User: The chemical problem here is a mostly helical surface where greasy side chains sit among lysines, arginines and acids. A binder has to cover the greasy parts without leaving charges badly matched. The target is an HI0074 family nucleotidyltransferase substrate-binding subunit from Negativicutes, and the binder is a nanobody.

Target sequence: MIQRFEFSFELIWKCAKEHLYVQDGIDAASPKKVIRACRETGLLSEAETEQALKMVDDRNLTTHIYDEAFAASLIGRFPEYDAVMHSWLEKLK

Starting binder sequence: QVQLQESGGGLVQPGGSLRLSCAASGRIDSDAYMSWFRQAPGKEREFVAVAYWDGSYTFYADSVQGRFTVSRDDAKNTVYLQMNSLKPEDTAVYYCAILLYDGYDFSPLYWGQGTQVTVSA

This is the structural model for those sequences.
């Protein structure tokens, strides 16, 4: 489950990076810079941006924090994360 | 490259407080996580707390939630762990660790050398 989250998020933020470059001429170099640019260009709402920034933190920490409560908390956030990723992908089409 | 030095450990009575410091030398990117781990004698090292560089994200182990707080001082390039309501089970060597993410892959965690905290009944 966590590996699938990591893979899905990696694909979507990189897709957004390419979209920003092609459509807006924005060359954002990190996942959080991409997400903030998506807020500014209307690809993410303010609420979705907050969730997407948390996805970056969670992805970055999954392999370095070996804590049961952290892992359980992350899995509990997957439904919200899935909804944000779906909405985000629809706008990147 | 980052070198880390912890300080502020010591002997304290149950219910007391300590503030640990972690001074970093070298460059820390804006995409960094500052964390604390601890290792009690005969136990494996365990996670205590983590904060993102700008303070926008924090997470605490259940055992310390509400008692410990991570903070930083950008001007001094220093990370703090404020430990309140200390218990004998908090006795451990405390390690500062920093994770740097460069936009493509993870660097290994940079570890400090540790500082001893002893809470004696």
């Amino acid at each position: 489950m966590i590996q699938r989250f990591e893979f899905s998020f990696e694909l979507i933020w990189k897709c957004a990076k390419e979209h920003l470059y092609v459509q807006d001429g924005i060359d954002a170099a990190s996942p959080k810079k991409v997400i903030r640019a998506c807020r500014e260009t209307g690809l993410l709402s303010e609420a979705e941006t907050e969730q997407a920034l948390k996805m970056v933190d969670d992805r970055n920490l999954t392999t370095h924090i070996y804590d049961e409560a952290f892992a359980a908390s992350l899995i509990g956030r997957f439904p919200e994360y899935d909804a944000v990723m779906h909405s985000w992908l629809e706008k990147l089409k | 490259q980052v070198q880390l030095q912890e300080s502020g450990g010591g002997l304290v009575q149950p219910g007391g407080s300590l503030r640990l410091s972690c001074a970093a030398s070298g460059r820390i990117d804006s995409d960094a996580y500052m964390s604390w781990f601890r290792q009690a004698p005969g136990k494996e090292r365990e996670f205590v707390a983590v904060a993102y560089w700008d303070g926008s994200y924090t997470f605490y182990a259940d055992s310390v939630q509400g008692r410990f707080t991570v903070s930083r001082d950008d001007a001094k390039n220093t990370v703090y762990l404020q430990m309140n309501s200390l218990k004998p089970e908090d006795t451990a060597v405390y390690y500062c660790a920093i994770l740097l993410y460069d936009g493509y892959d993870f660097s290994p965690l940079y570890w400090g050398q540790g500082t001893q905290v002893t809470v004696s009944a």

How does the starting design meet that surface?

Expert: Every structure and every verdict here is computed, not measured; whether any of these designs binds is unknown. Numbering simply runs along each chain as shown, not by an antibody scheme.

In the starting model, binder Y33 in CDR1 hydrogen-bonds to target D57 and N60 and lies against L61. In CDR2, V50 covers target L61 and I65, Y52 rests on K32, Y57 reaches D57, D58 and L61, and F59 meets F70. Framework F47 touches I65 and D67. From CDR3, L99 and F106 reach H64, F106 also meets N60, and Y101 sits on P31.

User: Trial 1 makes one edit to that design, L99M in CDR3. What happens?

Expert: L99M is expected to help, so M99 joins the current lead. L99 touches target H64; M99 touches both H64 and N60. A plausible reason is that methionine's long, flexible side chain stays greasy while covering a little more of the helix.

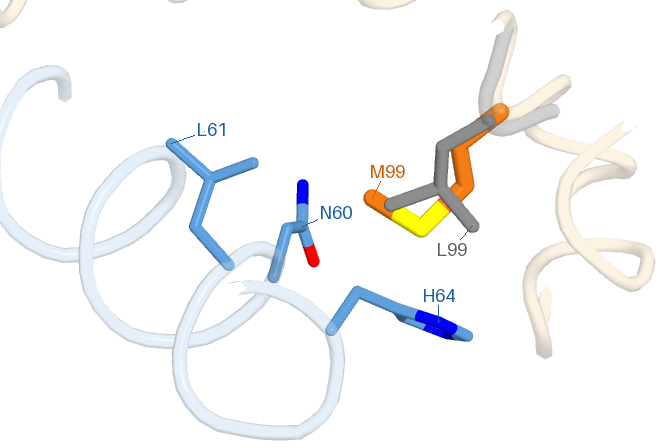
Close-up of L99M, with the old side chain gray, the new one orange and target residues N60, L61 and H64 blue. In every panel, a dashed line is a polar contact in that particular model; the text goes by what most predictions agree on, which may be fewer bonds.

User: Trial 2 stays in CDR3 with F106P. F106 lies against target N60 in the current lead. How does proline do?

Expert: The modelled interface deteriorates badly, and F106 stays. The model no longer settles on a reliable placement for the binder, so no contact can be assigned to P106. Losing a large aromatic ring and gaining a rigid residue may both matter, but this trial cannot separate them.

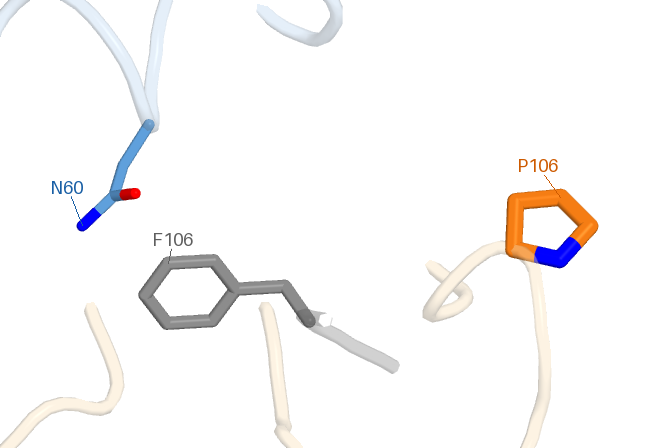
Close-up of F106P, with the variant laid onto the earlier design's pose and target N60 drawn.

User: Trial 3 combines D31H in CDR1, Y57K in CDR2 and L109I in CDR3. What do these positions do beforehand, and what follows?

Expert: Together they are expected to hurt severely, and the current lead is unchanged. Beforehand, D31 has no lasting target contact, Y57 lies along target D57, D58 and L61 with a hydrogen bond to D58, and L109 covers H64. Afterwards the predicted placement is unreliable. A lysine near two acids sounds reasonable on charge, but the trial cannot say which edit does the damage.

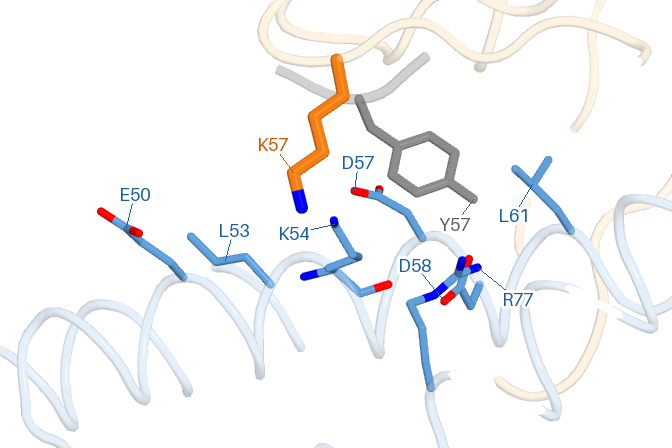
Close-up of Y57K, with the variant laid onto the earlier design's pose and target residues E50, L53, K54, D57, D58, L61 and R77 drawn.

User: Trial 4 tries Y57M in CDR2 with Y101F and Y104K in CDR3. Does this set fare differently?

Expert: No: the modelled interface again deteriorates by a wide margin, and none of the three edits is kept. Y57 has the contacts just described, Y101 rests on target P31, and Y104 has no lasting contact. The variant gives no dependable placement, so its contacts offer no explanation, and blame cannot be divided among the edits.

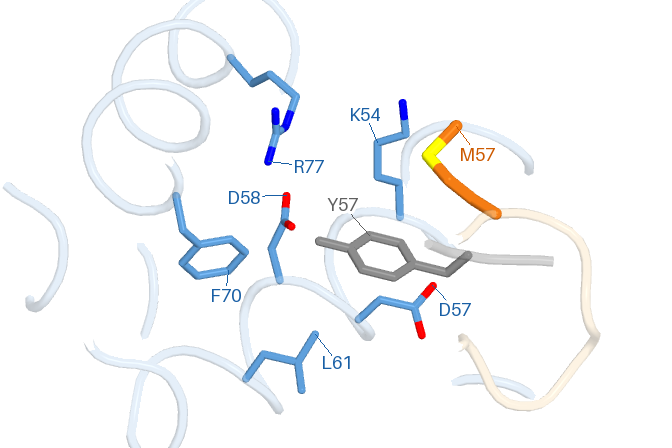
Close-up of Y57M, with the variant laid onto the earlier design's pose and target residues K54, D57, D58, L61, F70 and R77 drawn.

User: Trial 5 joins W53S in CDR2 to Y104E and F106P in CDR3. Here F106P returns in different company. What is the outcome?

Expert: This set is expected to help, and S53, E104 and P106 all enter the current lead. Position 53 has no lasting target contact before or after. E104 gains a salt bridge with target K17, lies against W13, and hydrogen-bonds to R59 through its own backbone. P106 keeps the contact with N60, while Y101 spreads onto K32 and V56.

An acid facing a lysine is a likely contributor, but the edits arrive together, so none earns the credit alone. Proline at 106 evidently depends on its surroundings.

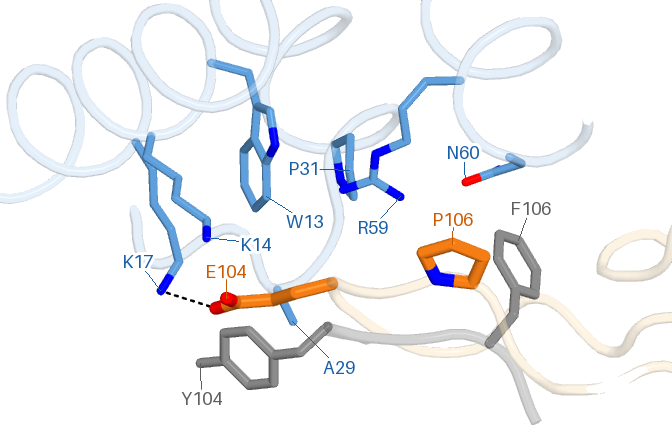
Close-up of Y104E and F106P, with target residues W13, K14, K17, A29, P31, R59 and N60 drawn.

User: Trial 6 is Y101A. Y101 now touches target P31, K32, V56 and N60, and its side chain hydrogen-bonds to the backbone of K32. What does alanine do to that?

Expert: Y101A is expected to help, and A101 is carried forward. Yet nearly all of those contacts go, leaving only a light brush against target S30 and N60. The listed contacts therefore don't explain the gain. They do show that a well-connected tyrosine is not necessarily a valuable one.

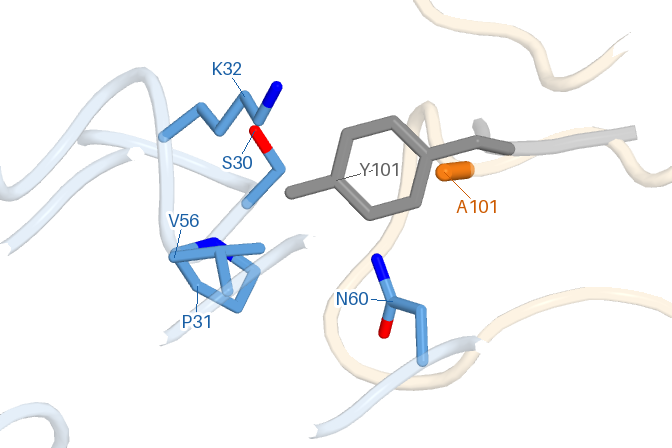
Close-up of Y101A, with target residues S30, P31, K32, V56 and N60 drawn.

User: Trial 7 is P106Y, putting an aromatic back at 106 in the current lead. Does it find partners?

Expert: It finds several, but the edit is expected to hurt, so P106 stays. P106 touches target N60. Y106 hydrogen-bonds to E10 and lies against R59, N60 and T63, while E104 gains contact with K17. These additions don't account for the loss; perhaps the bulkier side chain fits this version of CDR3 less comfortably.

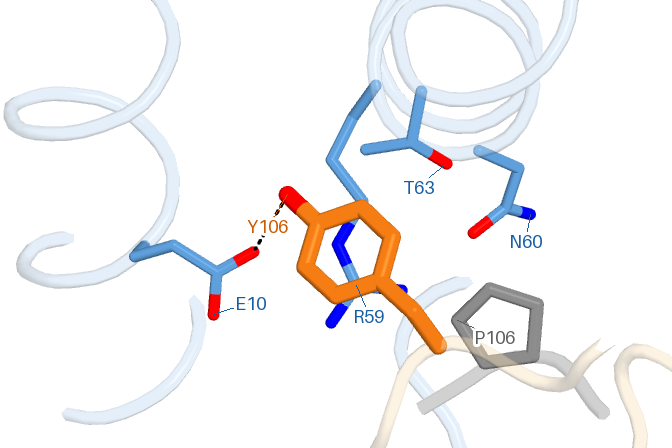
Close-up of P106Y, with target residues E10, R59, N60 and T63 drawn.

User: Trial 8 is D105P in CDR3. D105 forms a salt bridge with target R59 but also sits near the acid E10. How does the exchange turn out?

Expert: The modelled interface deteriorates, and D105 is retained. P105 still touches target R59 but cannot form a salt bridge. Next door, E104 loses W13, K17 and its backbone hydrogen bond to R59, pairing with K14 instead. The likely cost is the lost charge pairing along this stretch, despite relief from the nearby E10.

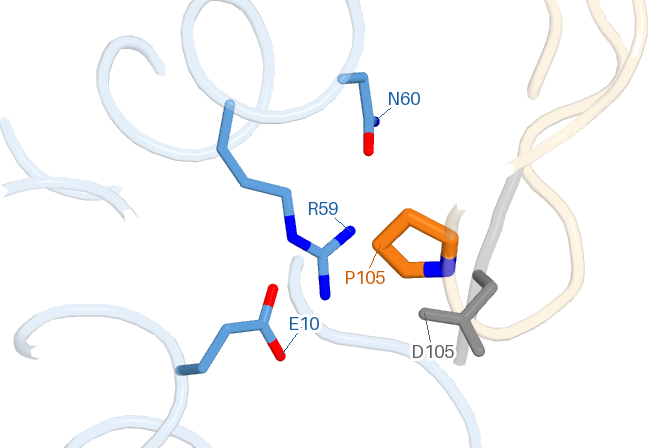
Close-up of D105P, with target residues E10, R59 and N60 drawn.

User: Trial 9 combines Y52L and Y57R in CDR2 with S107P in CDR3. What do the new side chains reach?

Expert: The set is expected to hurt, and the current lead stands. Y52 leaves target K32, and L52 meets D57 and L61. R57 replaces tyrosine's contacts with salt bridges to D57 and D58, but lies near the like-charged R77. P107 touches N60 and makes a backbone hydrogen bond to H64, where S107 had only grazed H64.

Meanwhile Y33 loses L61 and E104 loses W13. Repulsion from R77 may offset some of the new pairing, though the three edits cannot be untangled.

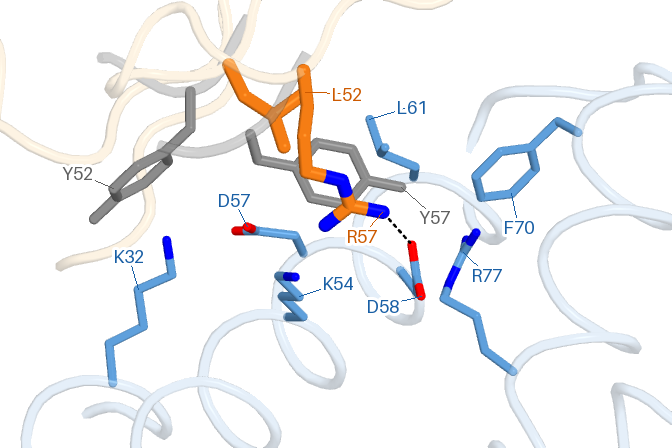
Close-up of Y57R and Y52L, with target residues K32, K54, D57, D58, L61, F70 and R77 drawn.

User: Trial 10 is Y33A in CDR1. Y33 hydrogen-bonds to target D57 and N60 and covers L61. What remains with alanine?

Expert: Little remains, and the modelled interface deteriorates; Y33 is kept. A33 only grazes target D57 and L61. D31 picks up K32 and a salt bridge with R36, but Y52 loses K32 and Y57 loses its contacts with D57 and D58. Alanine probably fails because it has neither the ring nor the hydroxyl that tyrosine uses here.

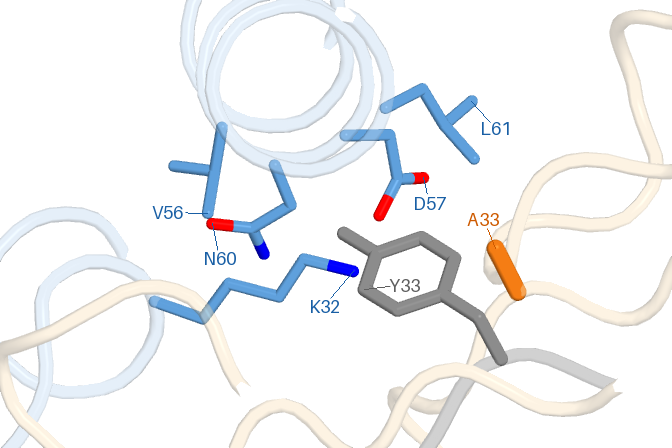
Close-up of Y33A, with target residues K32, V56, D57, N60 and L61 drawn.

User: Trial 11 is F59G in CDR2. F59 covers target A69 and F70. What if that side chain is removed?

Expert: F59G is expected to hurt badly, so F59 remains. G59 has no lasting target contact, and Y52 also loses K32. The simplest inference is that this greasy patch needs a side chain over it, and glycine offers none.

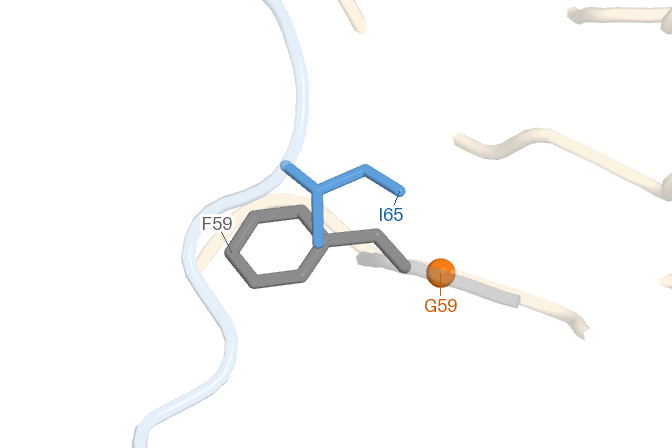
Close-up of F59G, with the old binder laid onto the new pose and target I65 drawn.

User: Trial 12 puts an acid there instead, F59D, alongside G103S and D105L in CDR3. What changes?

Expert: The modelled interface deteriorates severely, and nothing is carried forward. D59 abandons target A69 and F70 and sits near the like-charged D67. S103 gains a backbone hydrogen bond to R59, but L105 gives up the salt bridge to that residue and only brushes it. V50 also loses L61.

An acid is a poor match for a greasy patch beside another acid, though the edits at 103 and 105 may share responsibility.

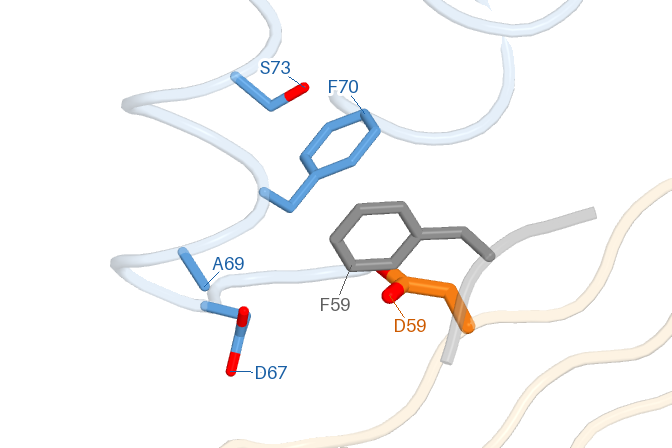
Close-up of F59D, with target residues D67, A69, F70 and S73 drawn.

User: Trial 13 is D31Y in CDR1. D31 merely grazes target S30 in the current lead. Does a larger aromatic do more?

Expert: It is expected to hurt, and D31 stays. Y31 makes no lasting target contact, and the whole binder shifts. Y33 loses D57 and its hydrogen bond to N60, while Y52 moves to K54 and D58. Tyrosine's extra bulk may disfavor the earlier placement, though the contacts cannot prove it.

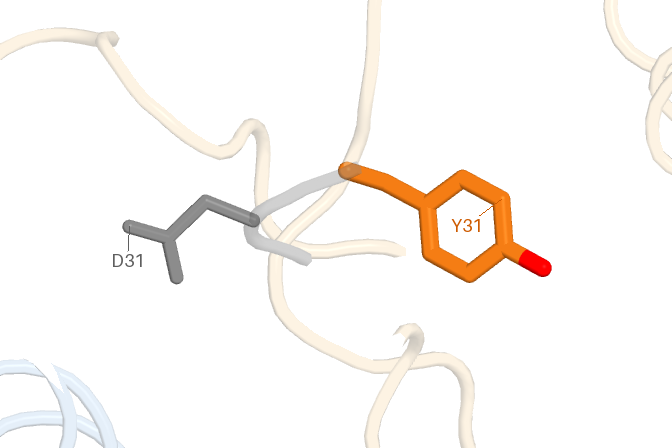
Close-up of D31Y, with the old binder laid onto the new pose and no target residue close enough to be drawn.

User: Trial 14 combines Y52F and Y57T in CDR2 with D102Y in CDR3. Where do those changes lead?

Expert: To a large predicted loss, so the current lead is unchanged. F52 moves from target K32 to D57 and L61. T57 loses tyrosine's contacts with D57, D58 and L61, while Y102 grazes A29 and S30 just as D102 did. D31 gains K32 and a salt bridge with R36, without rescuing the design. The contacts don't single out a culprit.

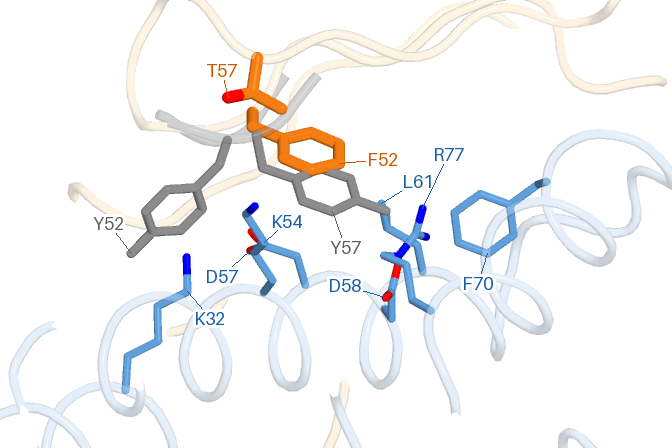
Close-up of Y57T and Y52F, with target residues K32, K54, D57, D58, L61, F70 and R77 drawn.

User: Trial 15 returns to CDR1 with Y33D. Can an acid replace the tyrosine beside target D57, N60 and L61?

Expert: Y33D is expected to hurt, and Y33 is kept. D33 still touches target D57 and L61, but loses the hydrogen bonds to D57 and N60 and places like charges together at D57. As with Y33A, D31 gains a salt bridge with R36 while Y52 and Y57 lose contacts. Charge repulsion and the missing ring both plausibly count against aspartate.

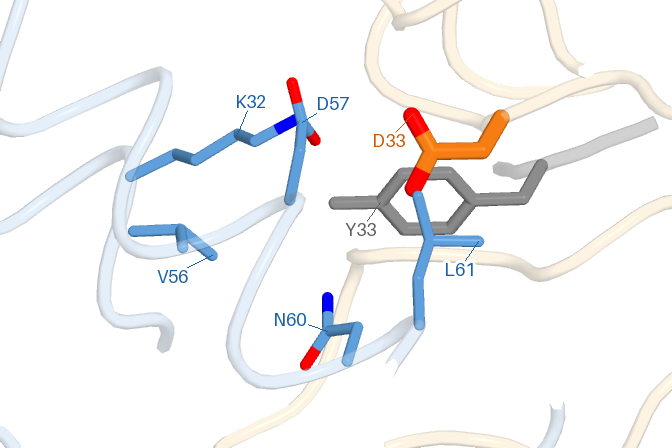
Close-up of Y33D, with target residues K32, V56, D57, N60 and L61 drawn.

User: Trial 16 is V50H in CDR2. V50 covers target L61 and I65. How does histidine manage?

Expert: The modelled interface deteriorates sharply, and V50 stays. H50 keeps target L61 but loses I65; Y57 also loses L61, and Y52 loses K32. Histidine is more polar than valine, which probably suits this greasy spot less well.

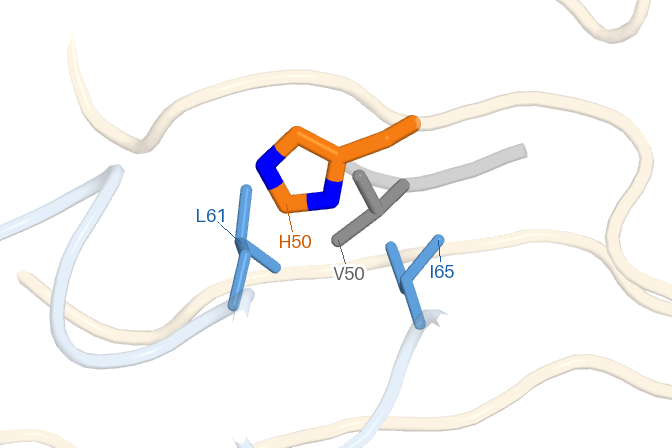
Close-up of V50H, with target residues L61 and I65 drawn.

User: Trial 17 is Y57S on its own. Y57 still touches target D57 and L61 and hydrogen-bonds to D58. What does the small side chain do?

Expert: Y57S is expected to help, and S57 enters the current lead. S57 itself has no lasting target contact. Around it, Y52 moves from K32 to D57, and D31 reaches K32 and forms a salt bridge with R36. Similar shifts appear in weaker-scoring variants, so they don't explain the gain; serine may simply relieve crowding.

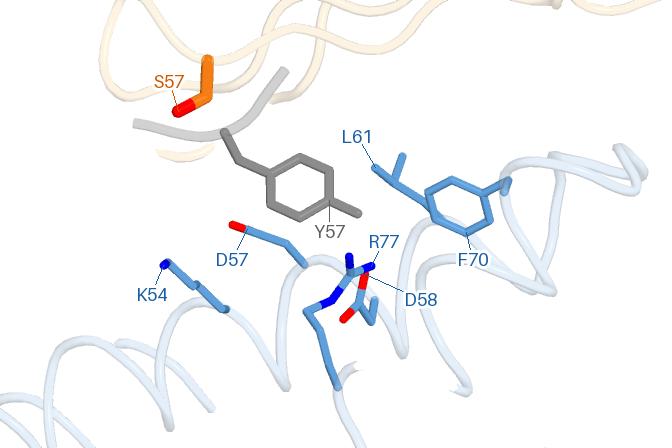
Close-up of Y57S, with target residues K54, D57, D58, L61, F70 and R77 drawn.

User: Trial 18 is L109N in CDR3. L109 lies against target H64. Is a hydrogen bond a fair replacement?

Expert: Not in this model: the edit is expected to hurt badly, and L109 stays. N109 does hydrogen-bond to target H64, but the greasy contact is gone. P106 also trades R59 and T63 for N60, and E104 loses some contact with K17. Leucine's greasy bulk seems to matter more here than an added polar link.

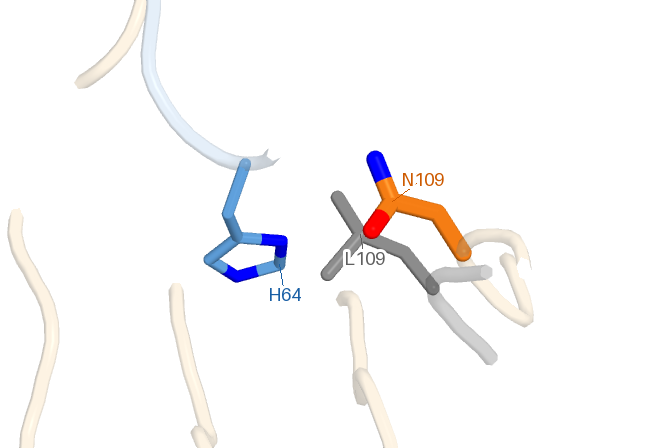
Close-up of L109N, with target H64 drawn.

User: Trial 19 is E104Y. E104 has a salt bridge with target K17, contact with W13, and backbone hydrogen bonds to A29 and R59. What does tyrosine keep?

Expert: The modelled interface deteriorates, so E104 is retained. Y104 still touches target W13 and K17, adds K14, and keeps the backbone hydrogen bond to R59. It loses the one to A29 and the salt bridge with K17. D31 also swaps its salt bridge from R36 to K32. Tyrosine's missing negative charge is the likeliest drawback among these lysines.

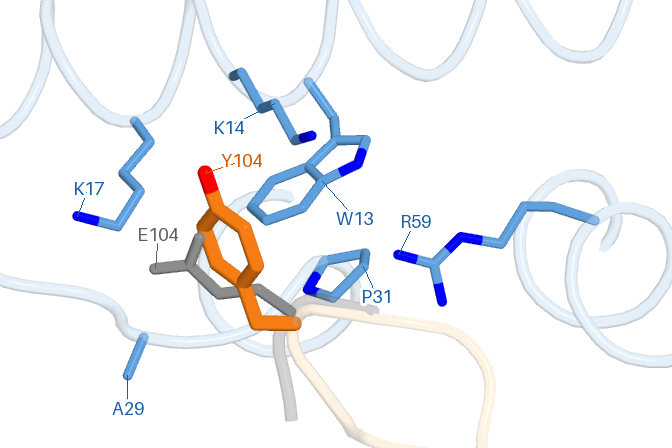
Close-up of E104Y, with target residues W13, K14, K17, A29, P31 and R59 drawn.

User: Which design is best overall?

Expert: The one carrying W53S, Y57S, L99M, Y101A, Y104E and F106P. It is predicted to be far better than the start, and its modelled placement is confident.

Best design sequence: QVQLQESGGGLVQPGGSLRLSCAASGRIDSDAYMSWFRQAPGKEREFVAVAYSDGSSTFYADSVQGRFTVSRDDAKNTVYLQMNSLKPEDTAVYYCAIMLADGEDPSPLYWGQGTQVTVSA

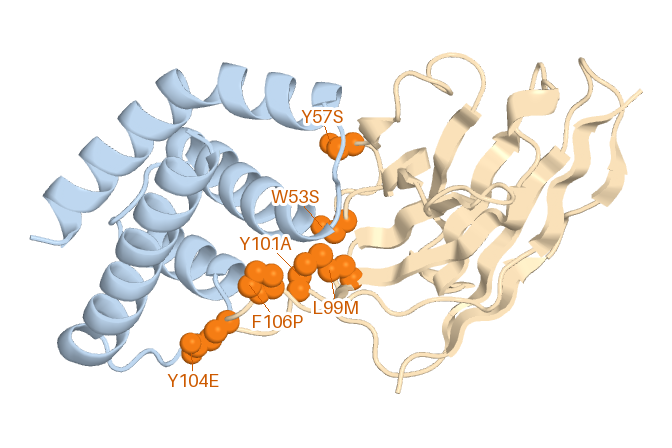
The whole complex, with the target pale blue, the binder pale orange and the side chains that differ from the start shown as orange spheres.

User: What, then, does this target want from a binder?

Expert: The predictions favor greasy cover at the center and well-placed negative charge at the edge. Keep tyrosine at binder position 33, where it serves target D57, N60 and L61; alanine and aspartate both fall short. Keep F59 over A69 and F70, V50 over L61, and L109 against H64. Glycine at 59, histidine at 50 and asparagine at 109 each bring a large predicted loss alone. M99 is favored over leucine beside N60 and H64.

For charge, the predictions favor E104 facing target K17 and D105 near R59. Aspartate at 31 is preferred to tyrosine and can pair with R36. Avoid placing acids near D57 or D67; the warning about D67 is less certain, because F59D was tried with other edits.

Small residues are favored at two positions: S57 and A101 each help alone, despite giving up contacts. That doesn't make every small residue safe, since threonine at 57 appears only in a losing combination. Proline at 106 is favored only in context: it hurts alone in the earlier lead, arrives with S53 and E104 in a winning set, and then outperforms tyrosine. Position 52 remains unsettled, because its replacements were never tested alone.

Above all, don't judge an edit by how much it touches. Y106 gains partners and loses ground, while A101 does the reverse. The predictions reward side chains whose chemistry matches their surroundings, not the busiest interface.